Researcher: The target is a putative bacterial pre-16S rRNA nuclease: MSILSIDFGERRIGLAVSDPFETMALPLPPLERTNRVEDARRIAQTARDRGIRELVMGLPLTLQGERGPAAQKTEAFAELLRAALPEGEIHFVDERMTTAQASKVLIAADLSRKRRKQVIDGMAAALILDTYLARRKRP

The starting minibinder is: EEDDAEEEEEALVALIRAFFRRLLRRYFRRYFRRRLLGGEDAREEVEDRFEEYFDEYVDWFRRQ

A model of the two together, with the target as the first chain:
Amino acid sequence: MSILSIDFGERRIGLAVSDPFETMALPLPPLERTNRVEDARRIAQTARDRGIRELVMGLPLTLQGERGPAAQKTEAFAELLRAALPEGEIHFVDERMTTAQASKVLIAADLSRKRRKQVIDGMAAALILDTYLARRKRP
Amino acid sequence: EEDDAEEEEEALVALIRAFFRRLLRRYFRRYFRRRLLGGEDAREEVEDRFEEYFDEYVDWFRRQ
């Protein structure tokens, strides 16, 4: 069964999916935000269309490990998503470790900030998913 | 001006390609050592799957 990864951002929502055997992470084009309720409904429909019941969201904690404003927004969106997809399980991944890898890629590529950031948002979701899959299938 | 925009787009596509290749390398390093992949046909299928997603992502990007 596939897993859907969600990176809830300010302007776009990054998306990635796993293969049905949960071994590889594959980036998807980002979702342009409209409003939180409709965004959650569209993500829920994507999950239902693909038979996905396992969702992973990045949790942007502060450097000290606390739930700041960004983490609170992410958790609030997760509640909307739970309402839209009650059969789904939502897991959070601490972005402090996986965000370091995503930040390296995003920062190193910052030559045309606006368009580059738009294109790369889904890549963070794929790194979150890849890290989650690796932790579940420990060697 | 338009040459600059084209150059920037190609640089972004190259970045997307590099990122997809990084994911593919991480996948092979993780699962190849554990003997989860069966033979050359299985490896080629995984590579083809990543290429399909890369092409779709680039197509979306170019339409923006």
């Amino acid at each position: 069964m596939s897993i859907l990864s969600i990176d809830f951002g300010e302007r776009r929502i990054g998306l990635a999916v796993s293969d049905p055997f949960e071994t590889m992470a594959l980036p998807l084009p980002p979702l342009e935000r409209t409003n939180r309720v409709e965004d959650a409904r569209r993500i829920a429909q994507t999950a239902r269309d693909r038979g996905i019941r396992e969702l992973v969201m990045g949790l942007p904690l502060t450097l000290q490990g606390e739930r700041g404003p960004a983490a609170q927004k992410t958790e609030a969106f997760a509640e909307l998503l739970r309402a839209a997809l009650p059969e789904g399980e939502i897991h959070f991944v601490d972005e402090r470790m996986t965000t370091a890898q995503a930040s390296k890629v995003l920062i190193a590529a910052d030559l045309s900030r606006k368009r580059r950031k738009q294109v790369i948002d889904g890549m963070a979701a794929a790194l979150i998913l890849d890290t989650y899959l690796a932790r579940r299938k420990r060697p | 001006e338009e040459d600059d925009a084209e150059e920037e787009e190609e640089a972004l596509v190259a970045l997307i390609r590099a990122f997809f290749r990084r994911l593919l390398r991480r996948y092979f390093r993780r699962y190849f050592r554990r003997r989860l992949l069966g033979g050359e046909d299985a490896r080629e299928e995984v590579e083809d799957r990543f290429e399909e997603y890369f092409d779709e992502y680039v197509d979306w990007f170019r339409r923006q």

How does it sit?

Modeller: Its first helix lies against target helix residues including M123 and D130 and reaches the loop at T23 and M24. Its second lays aromatic side chains along target L26 to P30. Every structure and outcome here is computed, not measured. Each mutant is compared with the parent sequence, the best design so far.

Researcher: Binder Y31 rests on target T23. Which direction does binding move with Y31→M?

Modeller: Upward, in the prediction, so M31 is kept. It still touches T23, while binder R34 and Y57 gain hydrogen bonds to the target backbone. A flexible side chain may let the helices settle better.

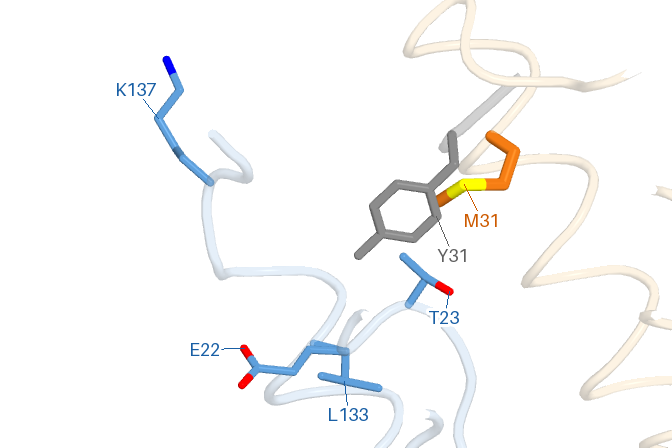
Y31→M near target T23 and L133, with the old side chain gray, the new one orange and target residues blue. Throughout, dashed lines are the polar contacts of just the one model drawn; the discussion ignores those that don't recur across predictions.

Researcher: Binder E8 forms a salt bridge with target R115. Could E8→Y weaken the interaction?

Modeller: Yes, it is predicted to weaken greatly, and no reliable pose emerges. Tyrosine probably cannot replace the charge pairing.

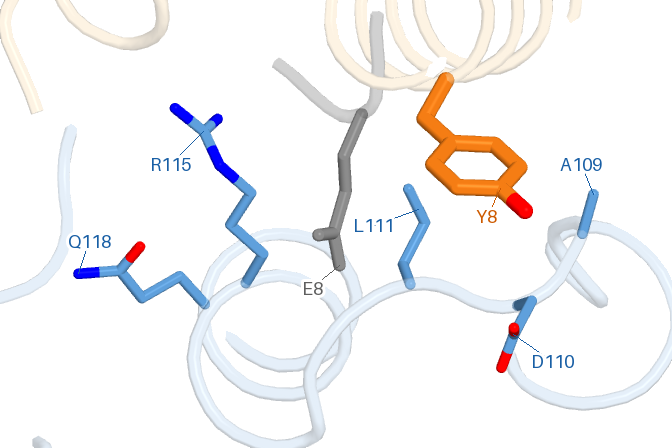
E8→Y near target L111 and R115.

Researcher: Binder F19 lies against target M123, A126 and L127. Might you tell me if F19→K makes a weaker binder?

Modeller: Yes, a far weaker one in the model, which cannot place it with confidence. Burying a charge in that nonpolar patch is likely costly.

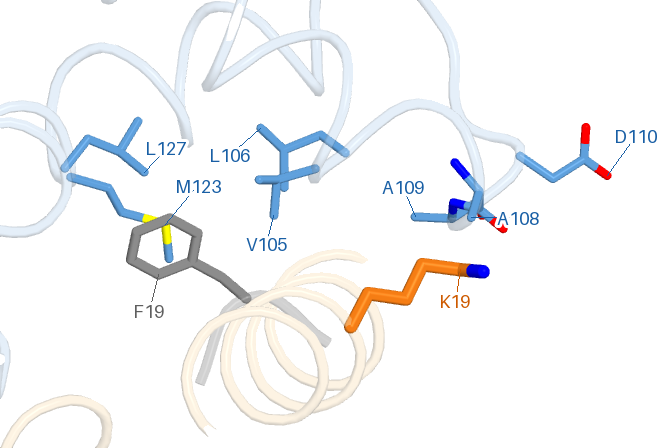
F19→K overlaid on the parent's pose, near target M123 and L127.

Researcher: Binder V46 contacts target M24. Describe the change in predicted affinity from V46→A.

Modeller: Predicted affinity rises, and A46 is carried forward. Alanine only grazes M24, but binder R49 now meets target M24 and L26, perhaps because there is more room.

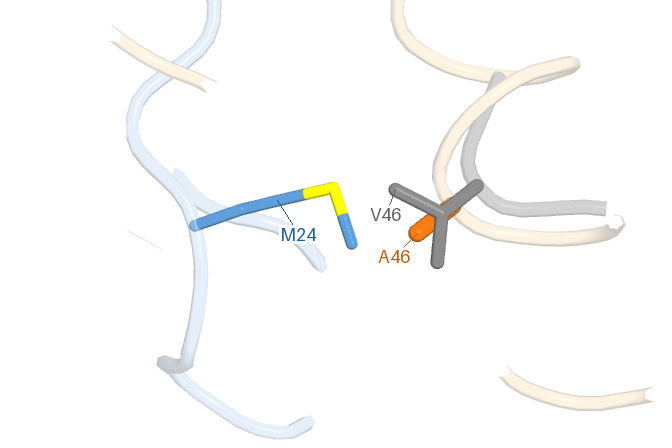
V46→A beside target M24.

Researcher: Binder L15 touches target L106 and A109. Which way does binding move with L15→M?

Modeller: Predicted binding stays about flat, so leucine remains. Methionine reaches target L111 and R116 instead, apparently an even trade.

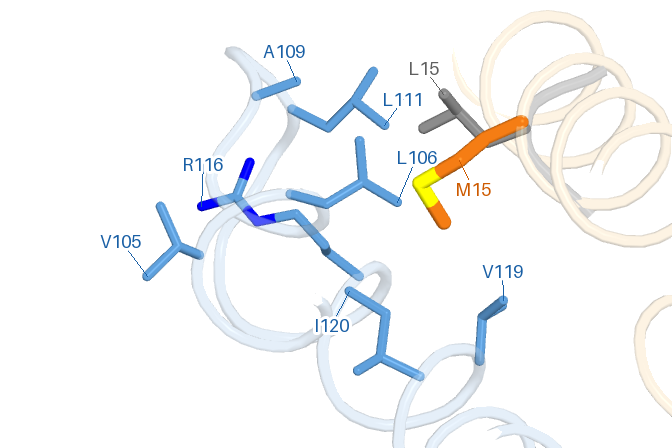
L15→M near target L106, A109, L111 and R116.

Researcher: Could F19→R, against target M123, A126 and L127, weaken the interaction?

Modeller: Yes, severely by prediction, leaving the pose uncertain. As with lysine, a charged tip seems unsuited to this greasy surface.

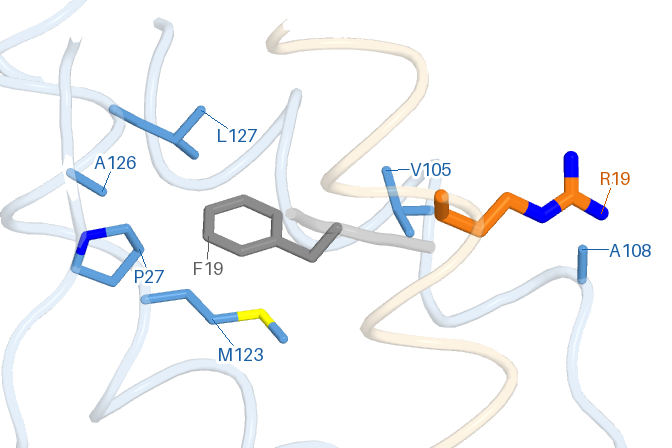
F19→R overlaid on the parent's pose, near target M123, A126 and L127.

Researcher: Binder R30 pairs with target D130, hydrogen-bonds to the T23 backbone and touches L133 and A134. Does R30→L make a weaker binder?

Modeller: Yes, much weaker, as modelled. Leucine merely brushes T23, and presumably lacks the reach and polar groups to link that loop with the target helix.

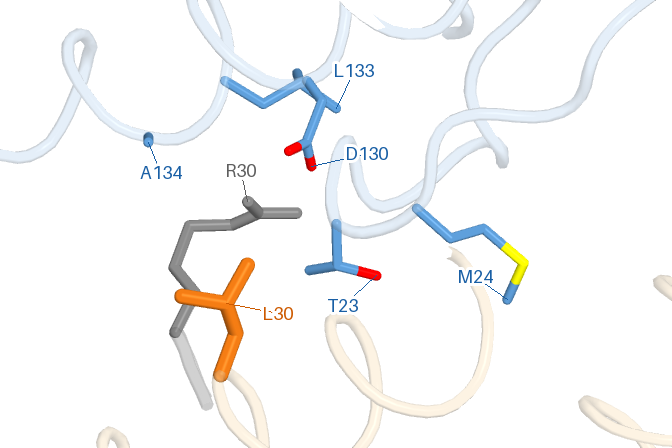
R30→L near target T23, D130 and L133.

Researcher: Binder W60 covers target R12, P29 and P30. Describe the effect of W60→M.

Modeller: Predicted affinity falls steeply, with no dependable placement. Prolines stack well against aromatic rings, which may be why a nonpolar chain is not enough.

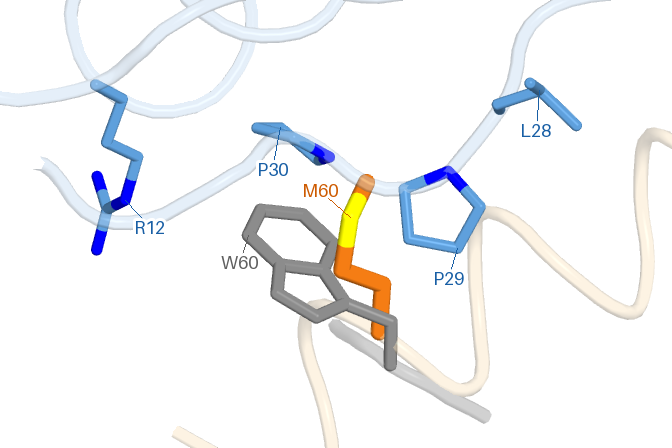
W60→M overlaid on the parent's pose, near target R12, P29 and P30.

Researcher: Which direction does binding move with W60→D, at the same spot?

Modeller: Far downward in the prediction, and the docking is unresolved. Aspartate could in principle pair with target R12, but offers the prolines little surface.

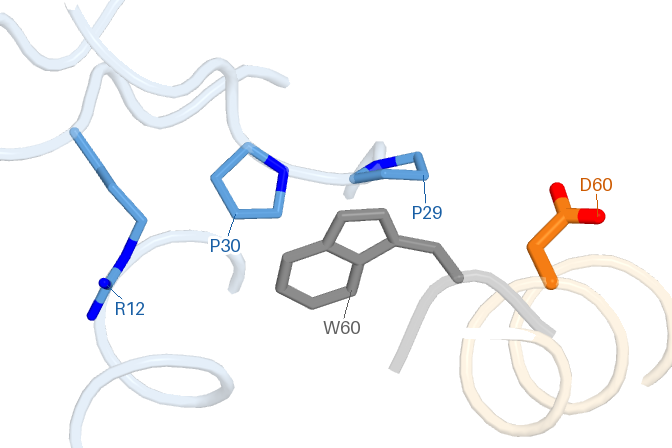
W60→D near target R12, P29 and P30.

Researcher: Binder F50 sits on target M24 and L26. Could F50→R weaken the interaction?

Modeller: Yes, a large loss is expected. Arginine hardly reaches L26, and binder Y57 loses target P30. Removing the hydrophobic cover probably loosens the second helix.

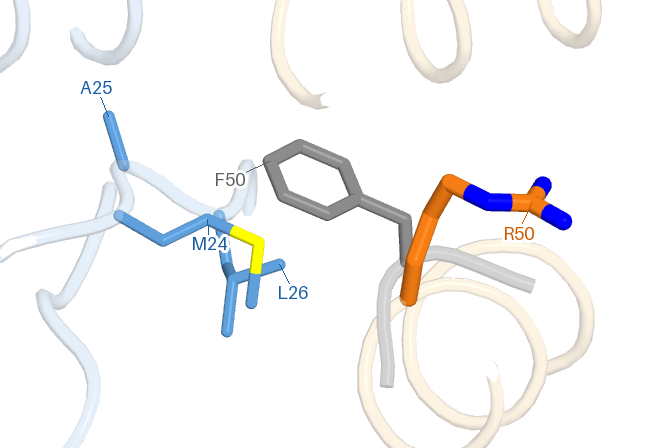
F50→R near target M24, A25 and L26.

Researcher: Binder Y57 spans target P27 to P30 and hydrogen-bonds to the G122 backbone. I wonder whether Y57→F makes a weaker binder.

Modeller: Yes, far weaker by prediction, without a trustworthy pose. Only the hydroxyl is removed, so it appears important. Yet L15→M loses that hydrogen bond harmlessly, so the bond alone does not explain this.

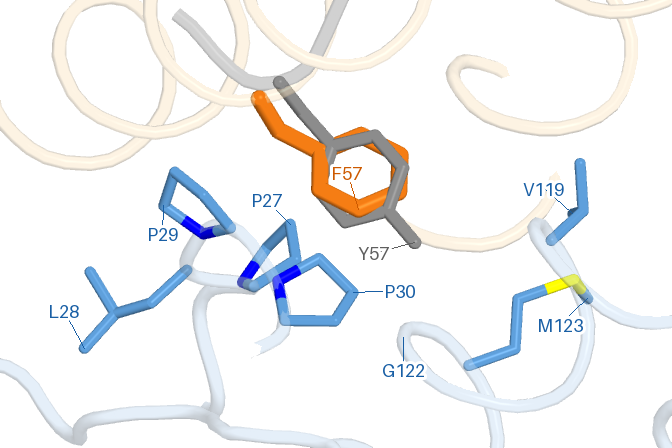
Y57→F near target P27 to P30 and G122.

Researcher: Binder R33 has no lasting contact with the target. Describe the effect of R33→M.

Modeller: Predicted affinity holds about steady, and the parent sequence stands. Methionine finds no partner either, as suits a position outside the interface.

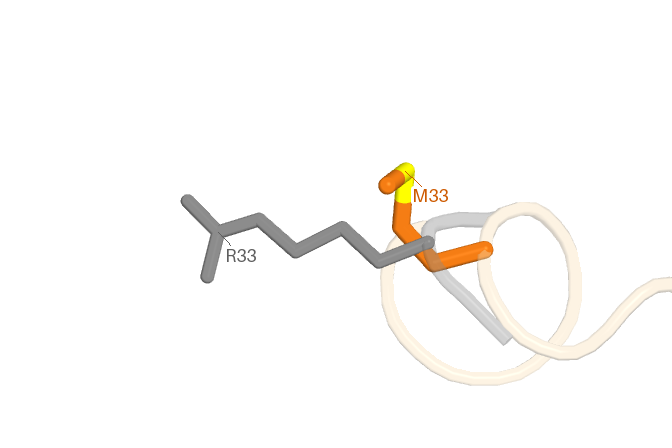
R33→M, with no target residue close enough to draw.

Researcher: Binder R34 hydrogen-bonds to the backbone of target L133, A134 and R136. Where does binding go with R34→E?

Modeller: Essentially nowhere, in the model, so arginine stays. Glutamate makes no stable contact, suggesting those bonds add little in this parent sequence.

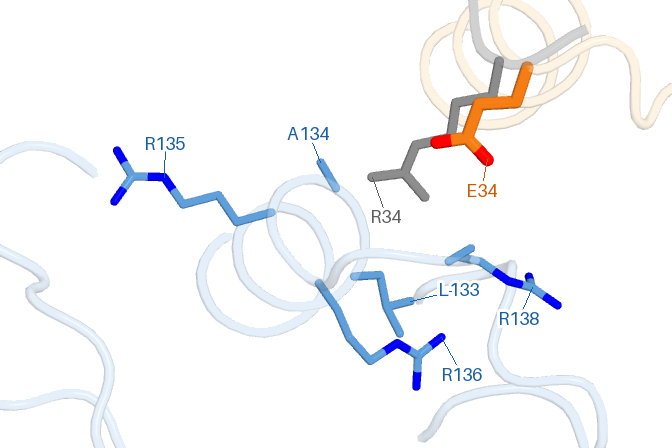
R34→E near target L133, A134 and R136.

Researcher: Binder Y27 leans on target T23 and M24. Could Y27→A weaken the interaction?

Modeller: Unlikely; it is predicted to strengthen it, and A27 joins the parent sequence. Alanine keeps the M24 contact, binder R30 now presses on T23, and binder R34 switches to the backbone of target F21 and E22. The ring may have been crowding this loop.

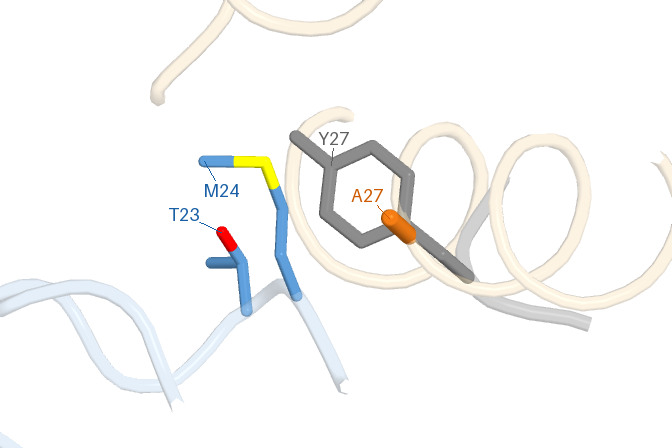
Y27→A beside target T23 and M24.

Researcher: Would W60→R, over target R12, P29 and P30, make a weaker binder?

Modeller: Yes, predicted binding is far weaker, and no convincing arrangement appears. Like methionine and aspartate, arginine lacks the broad ring, and target R12 may also repel it.

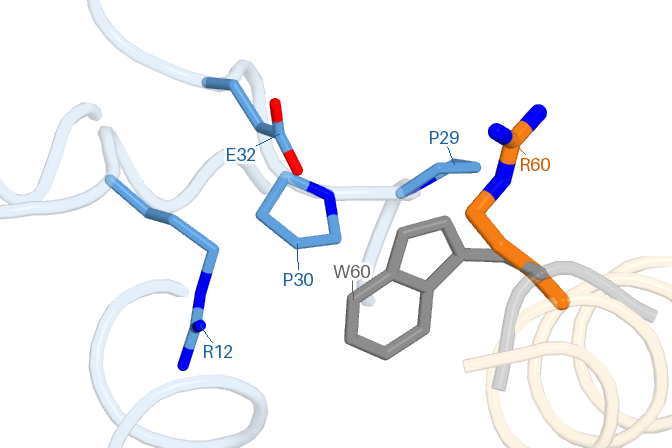
W60→R near target R12, P29 and P30.

Researcher: Binder Y53 contacts target V17, L26 and L28 and hydrogen-bonds to target R50. Describe the effect of Y53→W.

Modeller: Predicted affinity drops sharply. Tryptophan keeps L26 and bonds to the P27 backbone, but the binder shifts, and its L12 and L15 lose contacts with the target. The larger ring probably does not fit.

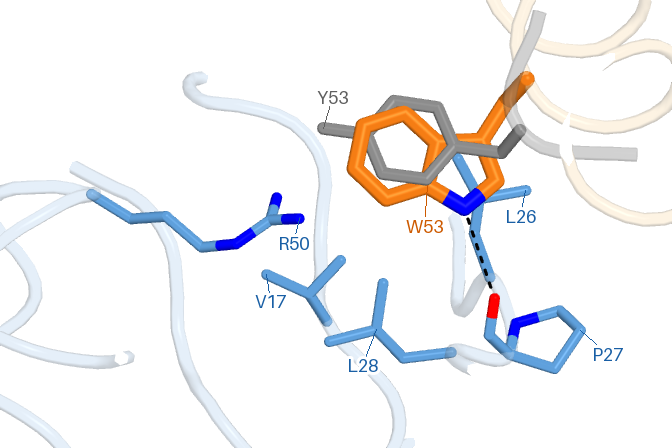
Y53→W near target V17, L26, L28 and R50.

Researcher: In the current parent sequence, L15 still touches target L106 and A109. Which way does L15→M move binding now?

Modeller: Again the prediction is about flat, and leucine stays. Methionine contacts target L106 and L111, so either nonpolar chain seems to serve.

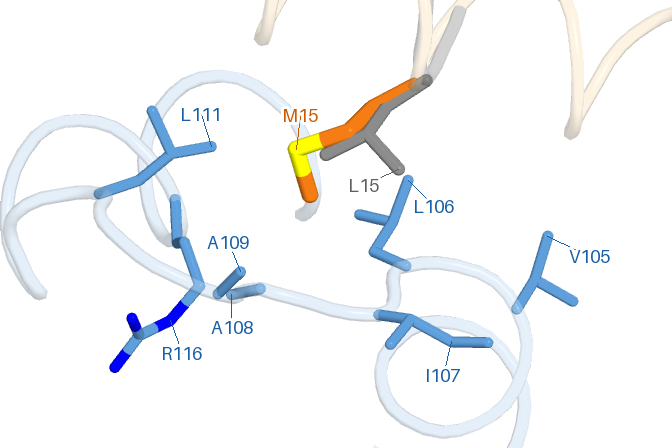
L15→M near target L106, A109 and L111.

Researcher: Binder R34 now touches target T23 and bonds to the F21 and E22 backbone. Could R34→G weaken the interaction?

Modeller: Yes, it is expected to, and glycine holds no contact. Since R34→E was neutral earlier, either arginine matters more in its new place or glycine destabilizes the helix.

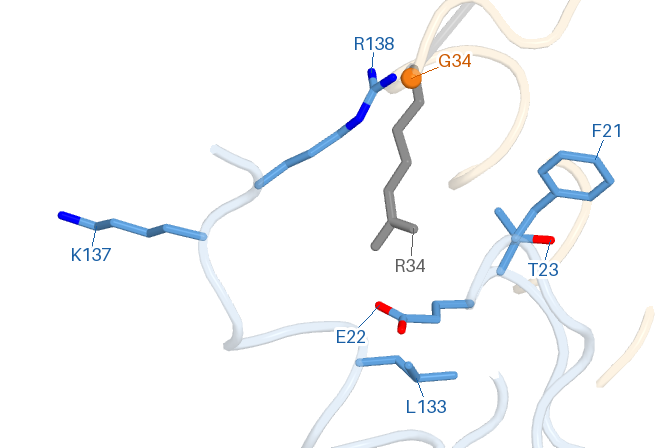
R34→G near target F21, E22 and T23.

Researcher: Which design is best overall?

Modeller: The one combining Y31→M, V46→A and Y27→A, with a confidently modelled interface and far better predicted binding than the start: EEDDAEEEEEALVALIRAFFRRLLRRAFRRMFRRRLLGGEDAREEAEDRFEEYFDEYVDWFRRQ

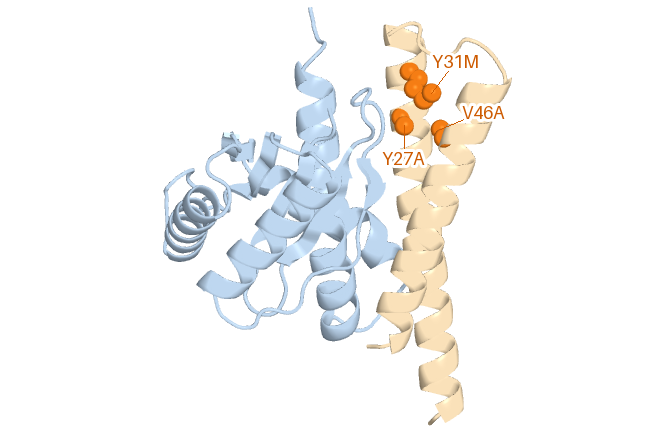
The final complex, with the target pale blue, the binder pale orange and side chains that differ from the start as orange spheres.

Researcher: What does this target want from a binder?

Modeller: The predictions favor aromatic side chains on its nonpolar surfaces: binder F19 on target M123, A126 and L127, F50 on M24 and L26, and W60 on P29 and P30. At binder positions 53 and 57 they favor tyrosine, even over a related ring. They also favor complementary charges, with binder E8 near target R115 and binder R30 at target D130.

Around target T23 and M24, less bulk fares better: alanine at binder positions 27 and 46 and methionine at 31, with R34 reaching the loop backbone. Binder position 15 accepts leucine or methionine, and 33 arginine or methionine. The predictions argue against charges at 19, 50 or 60, losing the ring at 60, enlarging 53, removing the hydroxyl at 57, and glycine at 34.